The target is the nitrite reductase/ring-hydroxylating ferredoxin subunit from Desulfobacterales.

Target sequence: MKIFKRIFGICETKSPENPDCWRYLSERAELELSKVPELKERGTAIRLEGKGLPNRVLVVHGSDDEFYAFENKCTHFGRRLDPLSGQQRIQCCSLGKSTFDYAGTNVSGTAKEPIKSFPVEKRNGALIIELT

Starting nanobody, numbered sequentially along the chain: EVQLLESGGGEVQPGGSLRLSCAASGFTISNNNMSWYRQAPGKQREWVSTIKPSGRTFYAESVKGRFTISRDNAKNTLYLQMSSLRAEDTAVYYCATLMRPSSPSPLAFAQYWGQGTLVTVKP

Structure prediction before any mutation:
């Protein structure tokens, strides 16, 4: 990431190109993995926003081949986050570089509060993310 | 009560080998992702390796080919076989697991860590 993007808090993680790959209903986001190739490889991520979601959501395909979901809102100034590939961590895209492990615990940087994370289940080729 | 207890650390020469053990109680390790982490003096804790319930294994690039994670389900014990050790492998090694918290939380997981075992690779 370029220093210019960090000055403005701009992340690399994008929304899925296929907007039909996920839906929000009954406090759950359901994501069909076959429709989101951007999340296929370990270390990749997507963001989910809109469709009545109560929170911005970051979805990460971890280096351990597990899926993790977080509120895409750093606890310092509410900027979005990117994964740190290979480190099992997410990092605020600001100059403060607040960094959290995949349990949501702050491990470095300016933020002091944990980031909200959401339970994820993989079932029949879908991810079910509980947003309560 | 979930408990994790590491052992097997010690001093070794460069190129040497050690096997770390993590005895688990209060849960079944074969039903959970089990991981090793390490923390060198003055550094942040870093991920080393994970074994999944399926038996699939994953490694940080810095240890791939030199370290092997395994488990003995009958003994409820996680292992890390370390070979070709280097000075940069000197750290306190922790075993860890993430579990669903028992009460409402801003976190999807509760973290459980052992107290760690020190590995020193002499210069």

All structures and effects described here are computational predictions, and none has been confirmed by experiment.

## Round 1: Q111L

Q111L, in the binder's CDR3, is predicted to leave the stability of the complex essentially unchanged. Gln111 rests against target Ala103 and hydrogen-bonds to Thr105, whereas leucine only grazes Asp101 and Ala103. The hydrogen bond therefore seems dispensable. The starting design remains the incumbent, the best design so far.

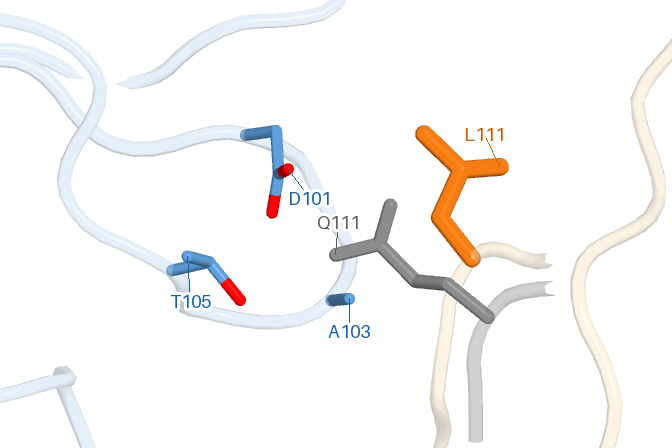
Q111L, with the old side chain in gray, the new one in orange, and target Asp101, Ala103 and Thr105 in blue. Only one of the repeated predictions is pictured each time, with dashes for its possible hydrogen bonds; some don't hold up in repeat predictions, and the text doesn't count them.

## Round 2: A110K

The neighboring substitution A110K is also predicted to be neutral and is not kept. Neither alanine nor lysine makes lasting contact with the target, so the added charge apparently finds no partner.

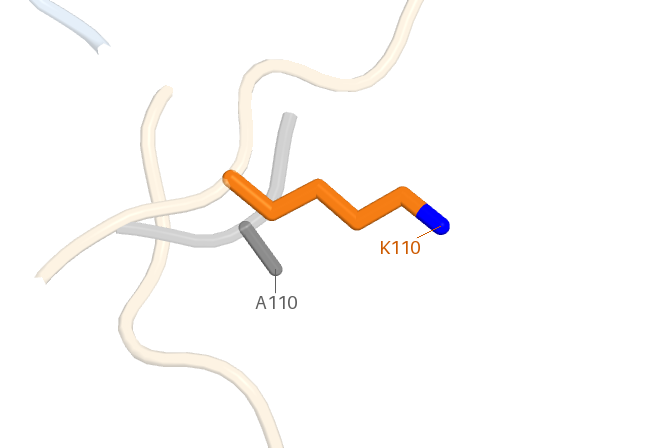
A110K, with no target residue near enough to be drawn.

## Round 3: P106A

Predicted stability holds steady with P106A in CDR3, and the incumbent stands. Alanine loses the backbone hydrogen bond between Pro106 and target Ser117. New packing elsewhere may compensate, as binder Leu98 meets target Tyr68 and Tyr102.

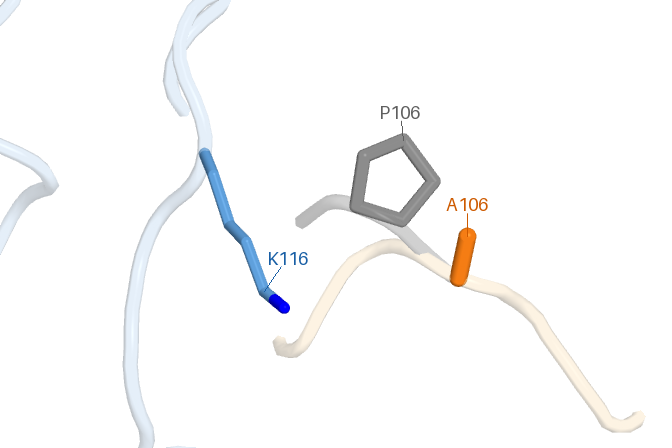
P106A beside target Lys116.

## Round 4: L107G

L107G, also in CDR3, has no appreciable effect on modelled stability and is set aside. Leu107 lies against target Gly104, while glycine merely brushes Ser117, Phe118 and Pro119. Binder Ala108 loses contacts too, but Leu98 again gains both target tyrosines, suggesting that this loop can trade one set of contacts for another.

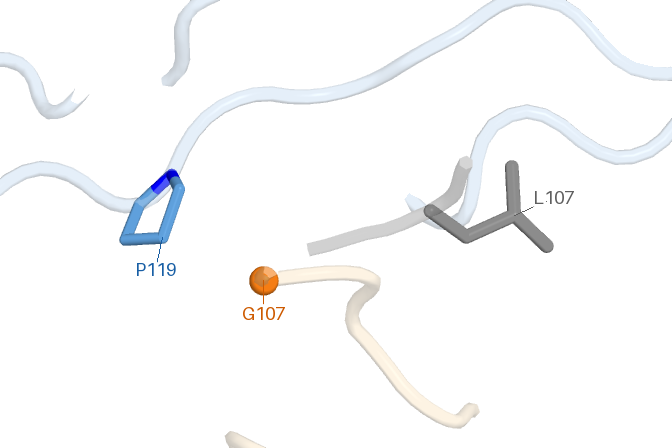
L107G near target Pro119, with the old binder laid onto the new pose.

## Round 5: K52Y

In CDR2, K52Y is predicted to destabilize the complex severely and is rejected. Lys52 forms a salt bridge with target Glu66 and hydrogen-bonds to the backbone of Asp64 and Asp65. The variant cannot be placed reliably on the target, plausibly because a neutral ring cannot replace an ammonium group against this acidic loop.

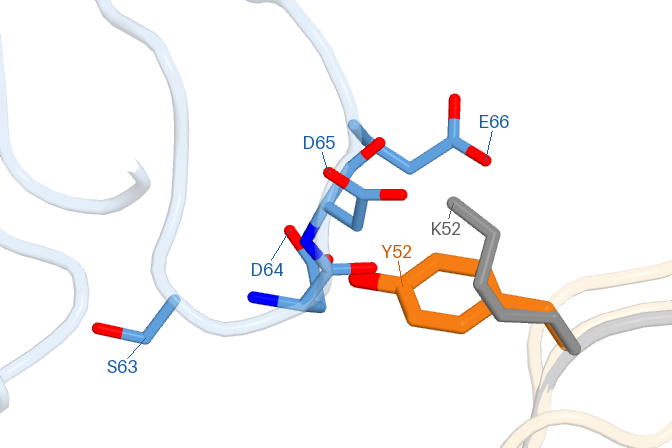
K52Y laid onto the earlier design's pose, with target Ser63, Asp64, Asp65 and Glu66.

## Round 6: T50Y

A large predicted destabilization rules out T50Y, another CDR2 substitution. Thr50 sits against target Asp64, and with tyrosine no dependable binding mode emerges. The ring is probably too bulky for the space.

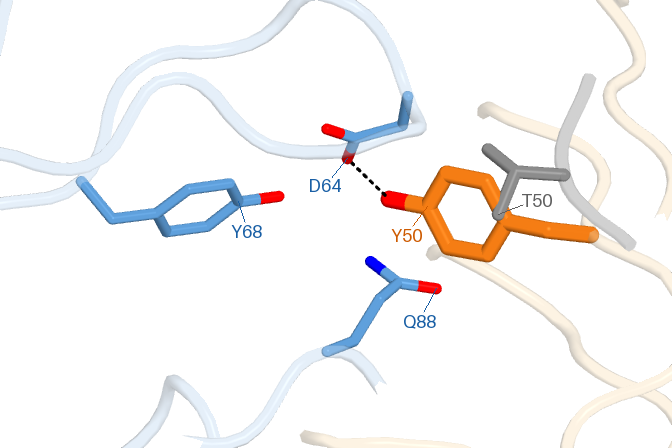
T50Y with target Asp64, Tyr68 and Gln88.

## Round 7: K52N

K52N is predicted to destabilize the complex greatly and is discarded. The binder's placement again becomes uncertain. Since a small polar residue fails as tyrosine does, the likely requirement is lysine's charge and reach toward target Glu66 and the adjacent backbone.

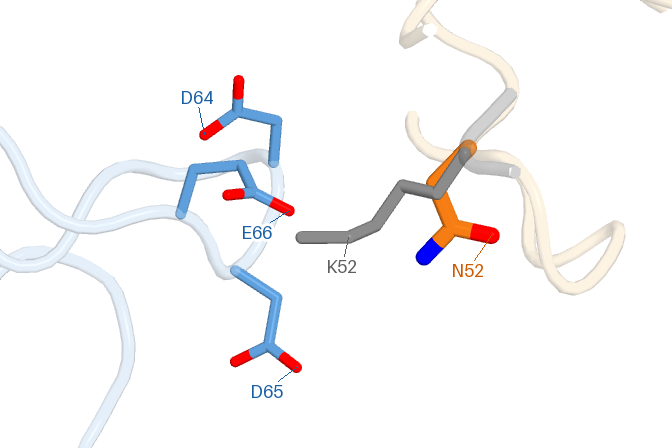
K52N with target Asp64, Asp65 and Glu66.

## Round 8: N33Y

The CDR1 substitution N33Y is strongly destabilizing in the prediction, so the incumbent stays. Asn33 packs against target Glu66 and hydrogen-bonds to it. Tyrosine yields no trustworthy arrangement, perhaps because it crowds the acidic loop.

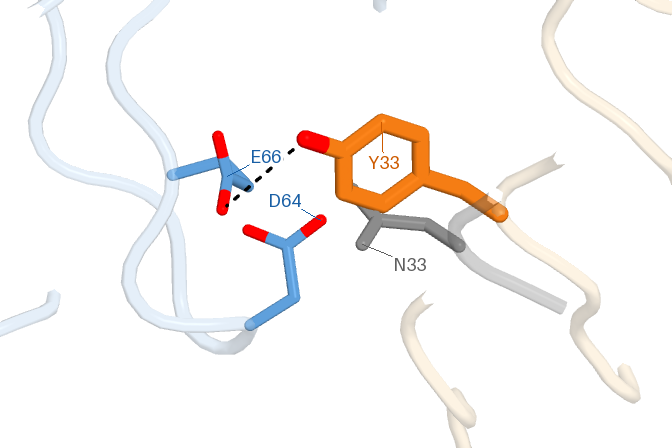
N33Y with target Asp64 and Glu66.

## Round 9: F58W

F58W, in CDR2, is predicted to destabilize the complex and is dropped. Tryptophan preserves the packing of Phe58 against target Arg42, Asp64 and Asp65, and even adds a hydrogen bond to the Asp64 backbone. However, binder Gln111 loses its hold on target Ala103 and Thr105. The larger ring may shift the binder enough to outweigh the new bond.

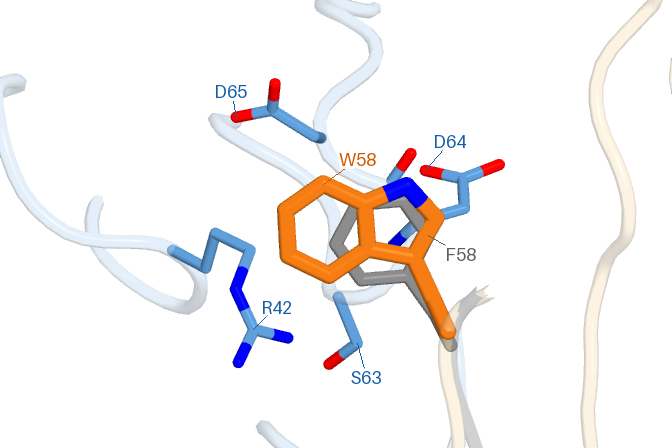
F58W with target Arg42, Ser63, Asp64 and Asp65.

## Round 10: N33F

N33F brings a large predicted loss of stability and is rejected. Phenylalanine cannot reproduce the hydrogen bond to target Glu66, and the complex has no well-defined geometry. The parallel with tyrosine suggests that the ring itself is poorly tolerated.

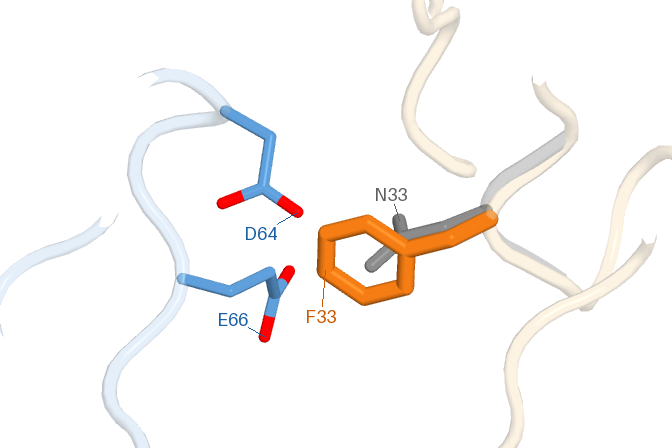
N33F laid onto the earlier design's pose, with target Asp64 and Glu66.

## Round 11: N33K

N33K is predicted to destabilize the complex, though less than the aromatic substitutions, and is not retained. Lysine exchanges the contacts with target Glu66 for a salt bridge to Asp64 and a hydrogen bond to Tyr68, while binder Gln111 loses its partners. Complementary charge alone appears insufficient here.

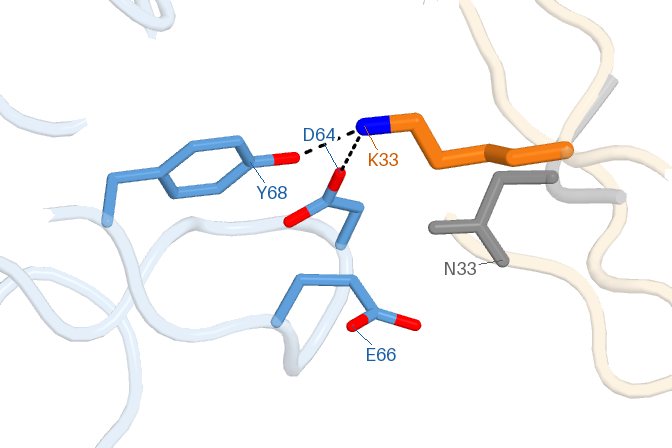
N33K with target Asp64, Glu66 and Tyr68.

## Round 12: N33Q

N33Q also lowers predicted stability, leaving the incumbent in place. The longer amide hydrogen-bonds to target Asp64 instead of Glu66, and binder Lys64 comes near the similarly charged target Arg42. Every replacement tried at position 33 is larger than asparagine, which suggests that a short side chain best fits against Glu66.

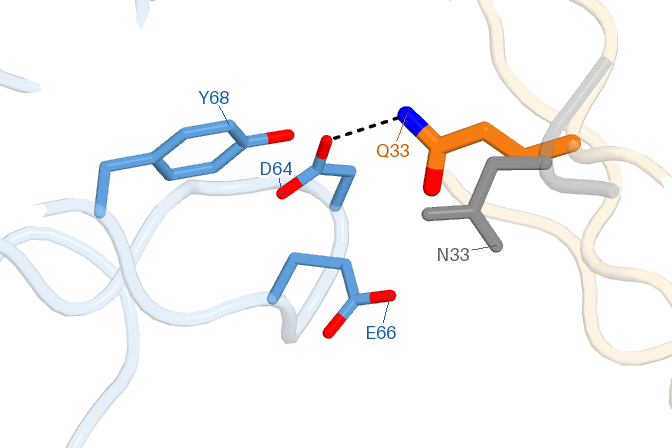
N33Q with target Asp64, Glu66 and Tyr68.

## Round 13: R100H

R100H, in CDR3, is predicted to destabilize the complex sharply and is discarded. Arg100 has no persistent target contact, yet the histidine variant cannot be positioned with confidence. The contacts do not explain this, although arginine might support the loop's shape or provide longer-range attraction.

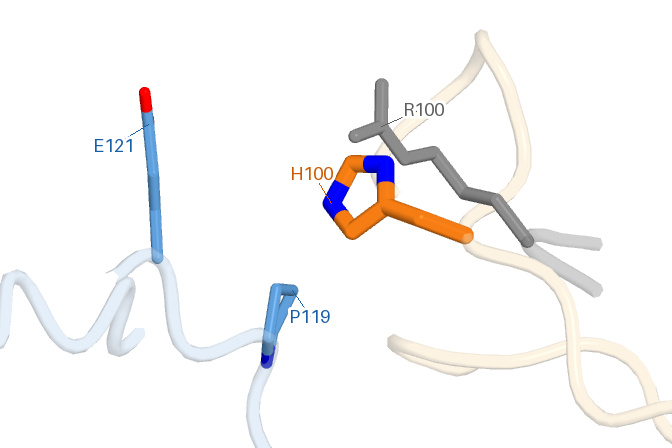
R100H with target Pro119 and Glu121.

## Round 14: Q111M

Q111M is predicted to stabilize the complex, and the variant becomes the incumbent. Methionine gives up the hydrogen bond to target Thr105 and lightly touches Asp101 and Ala103, while binder Leu98 gains packing against target Tyr68 and Tyr102. The cause is unclear, since leucine at 111 makes similar light contacts and the same Leu98 packing appears in neutral rounds. The flexible, unbranched methionine may simply fit more easily.

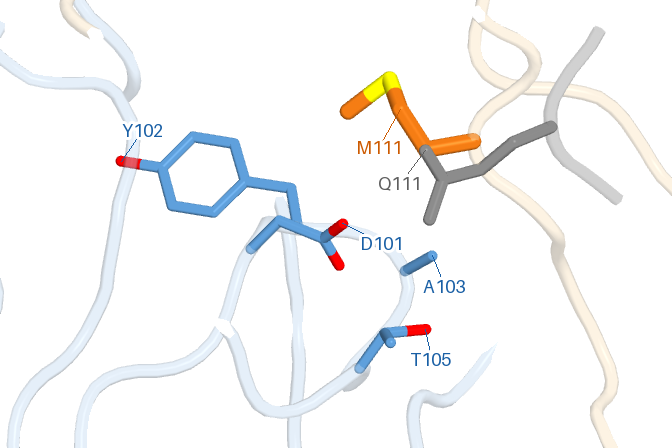
Q111M with target Asp101, Tyr102, Ala103 and Thr105.

## Round 15: A108I

Added to Q111M, the CDR3 substitution A108I further stabilizes the predicted complex and is carried forward. In the incumbent, Ala108 only skims target Ser117, whereas isoleucine packs against Pro119. The gain plausibly comes from covering the nonpolar proline ring with a larger aliphatic group.

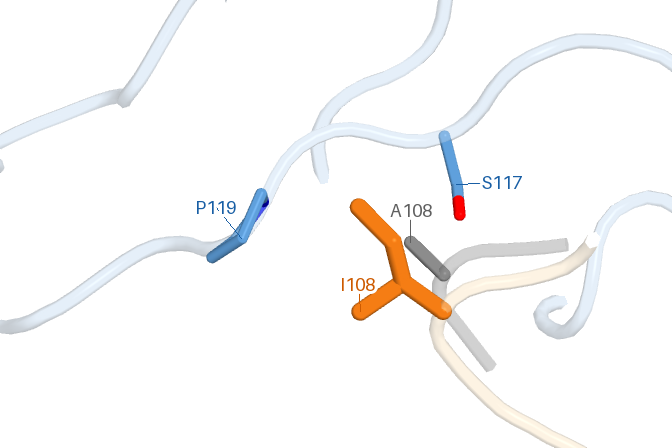
A108I with target Ser117 and Pro119.

## Round 16: F58V

F58V, made on the doubly substituted incumbent, is predicted to stabilize the complex and is adopted. Valine keeps the contacts with target Arg42 and Asp64 but releases Asp65. In the framework, binder Tyr37, Gln44 and Trp47 gain packing against target Gln88, Gln87 and Asp64, respectively, although binder Arg45 loses a backbone hydrogen bond to target Arg89. Taken with F58W, this suggests that less bulk at position 58 lets the framework settle closer.

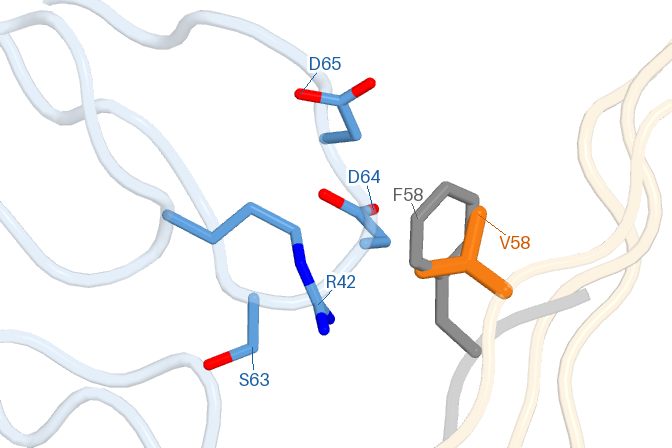
F58V with target Arg42, Ser63, Asp64 and Asp65.

## What the target favors

The best design combines F58V, A108I and Q111M, and is predicted to form a far more stable complex than the starting nanobody.

Final sequence: EVQLLESGGGEVQPGGSLRLSCAASGFTISNNNMSWYRQAPGKQREWVSTIKPSGRTVYAESVKGRFTISRDNAKNTLYLQMSSLRAEDTAVYYCATLMRPSSPSPLIFAMYWGQGTLVTVKP

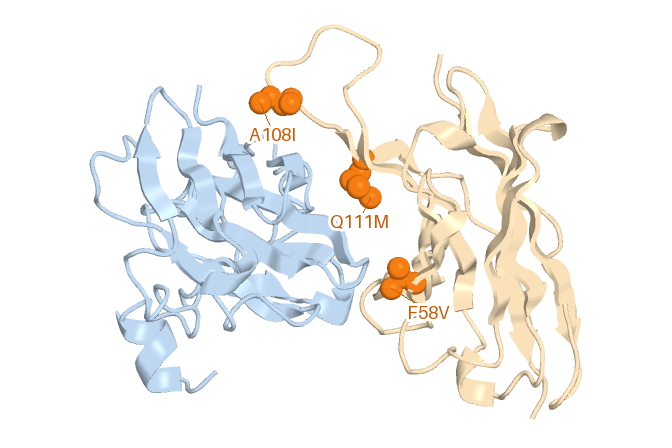
The final complex, with the target in pale blue, the binder in pale orange and the substituted side chains as orange spheres.

The predictions favor a precise polar fit to the target's acidic Asp64, Asp65 and Glu66. The binder supplies it with a short amide at 33, a small residue at 50 and lysine at 52, supported by a salt bridge from Arg56. A compact hydrophobic residue is preferred at 58, alongside framework packing against target Gln87 and Gln88.

In CDR3, the predictions favor isoleucine at 108 against target Pro119 and methionine at 111 beside target Asp101, with binder Leu98 covering target Tyr68 and Tyr102. Binder positions 106, 107 and 110 tolerate the substitutions tried. The changes to avoid are larger side chains at 33, 50 and 58, loss of the charge at 52, and histidine in place of Arg100, despite that arginine's lack of steady contact with the target.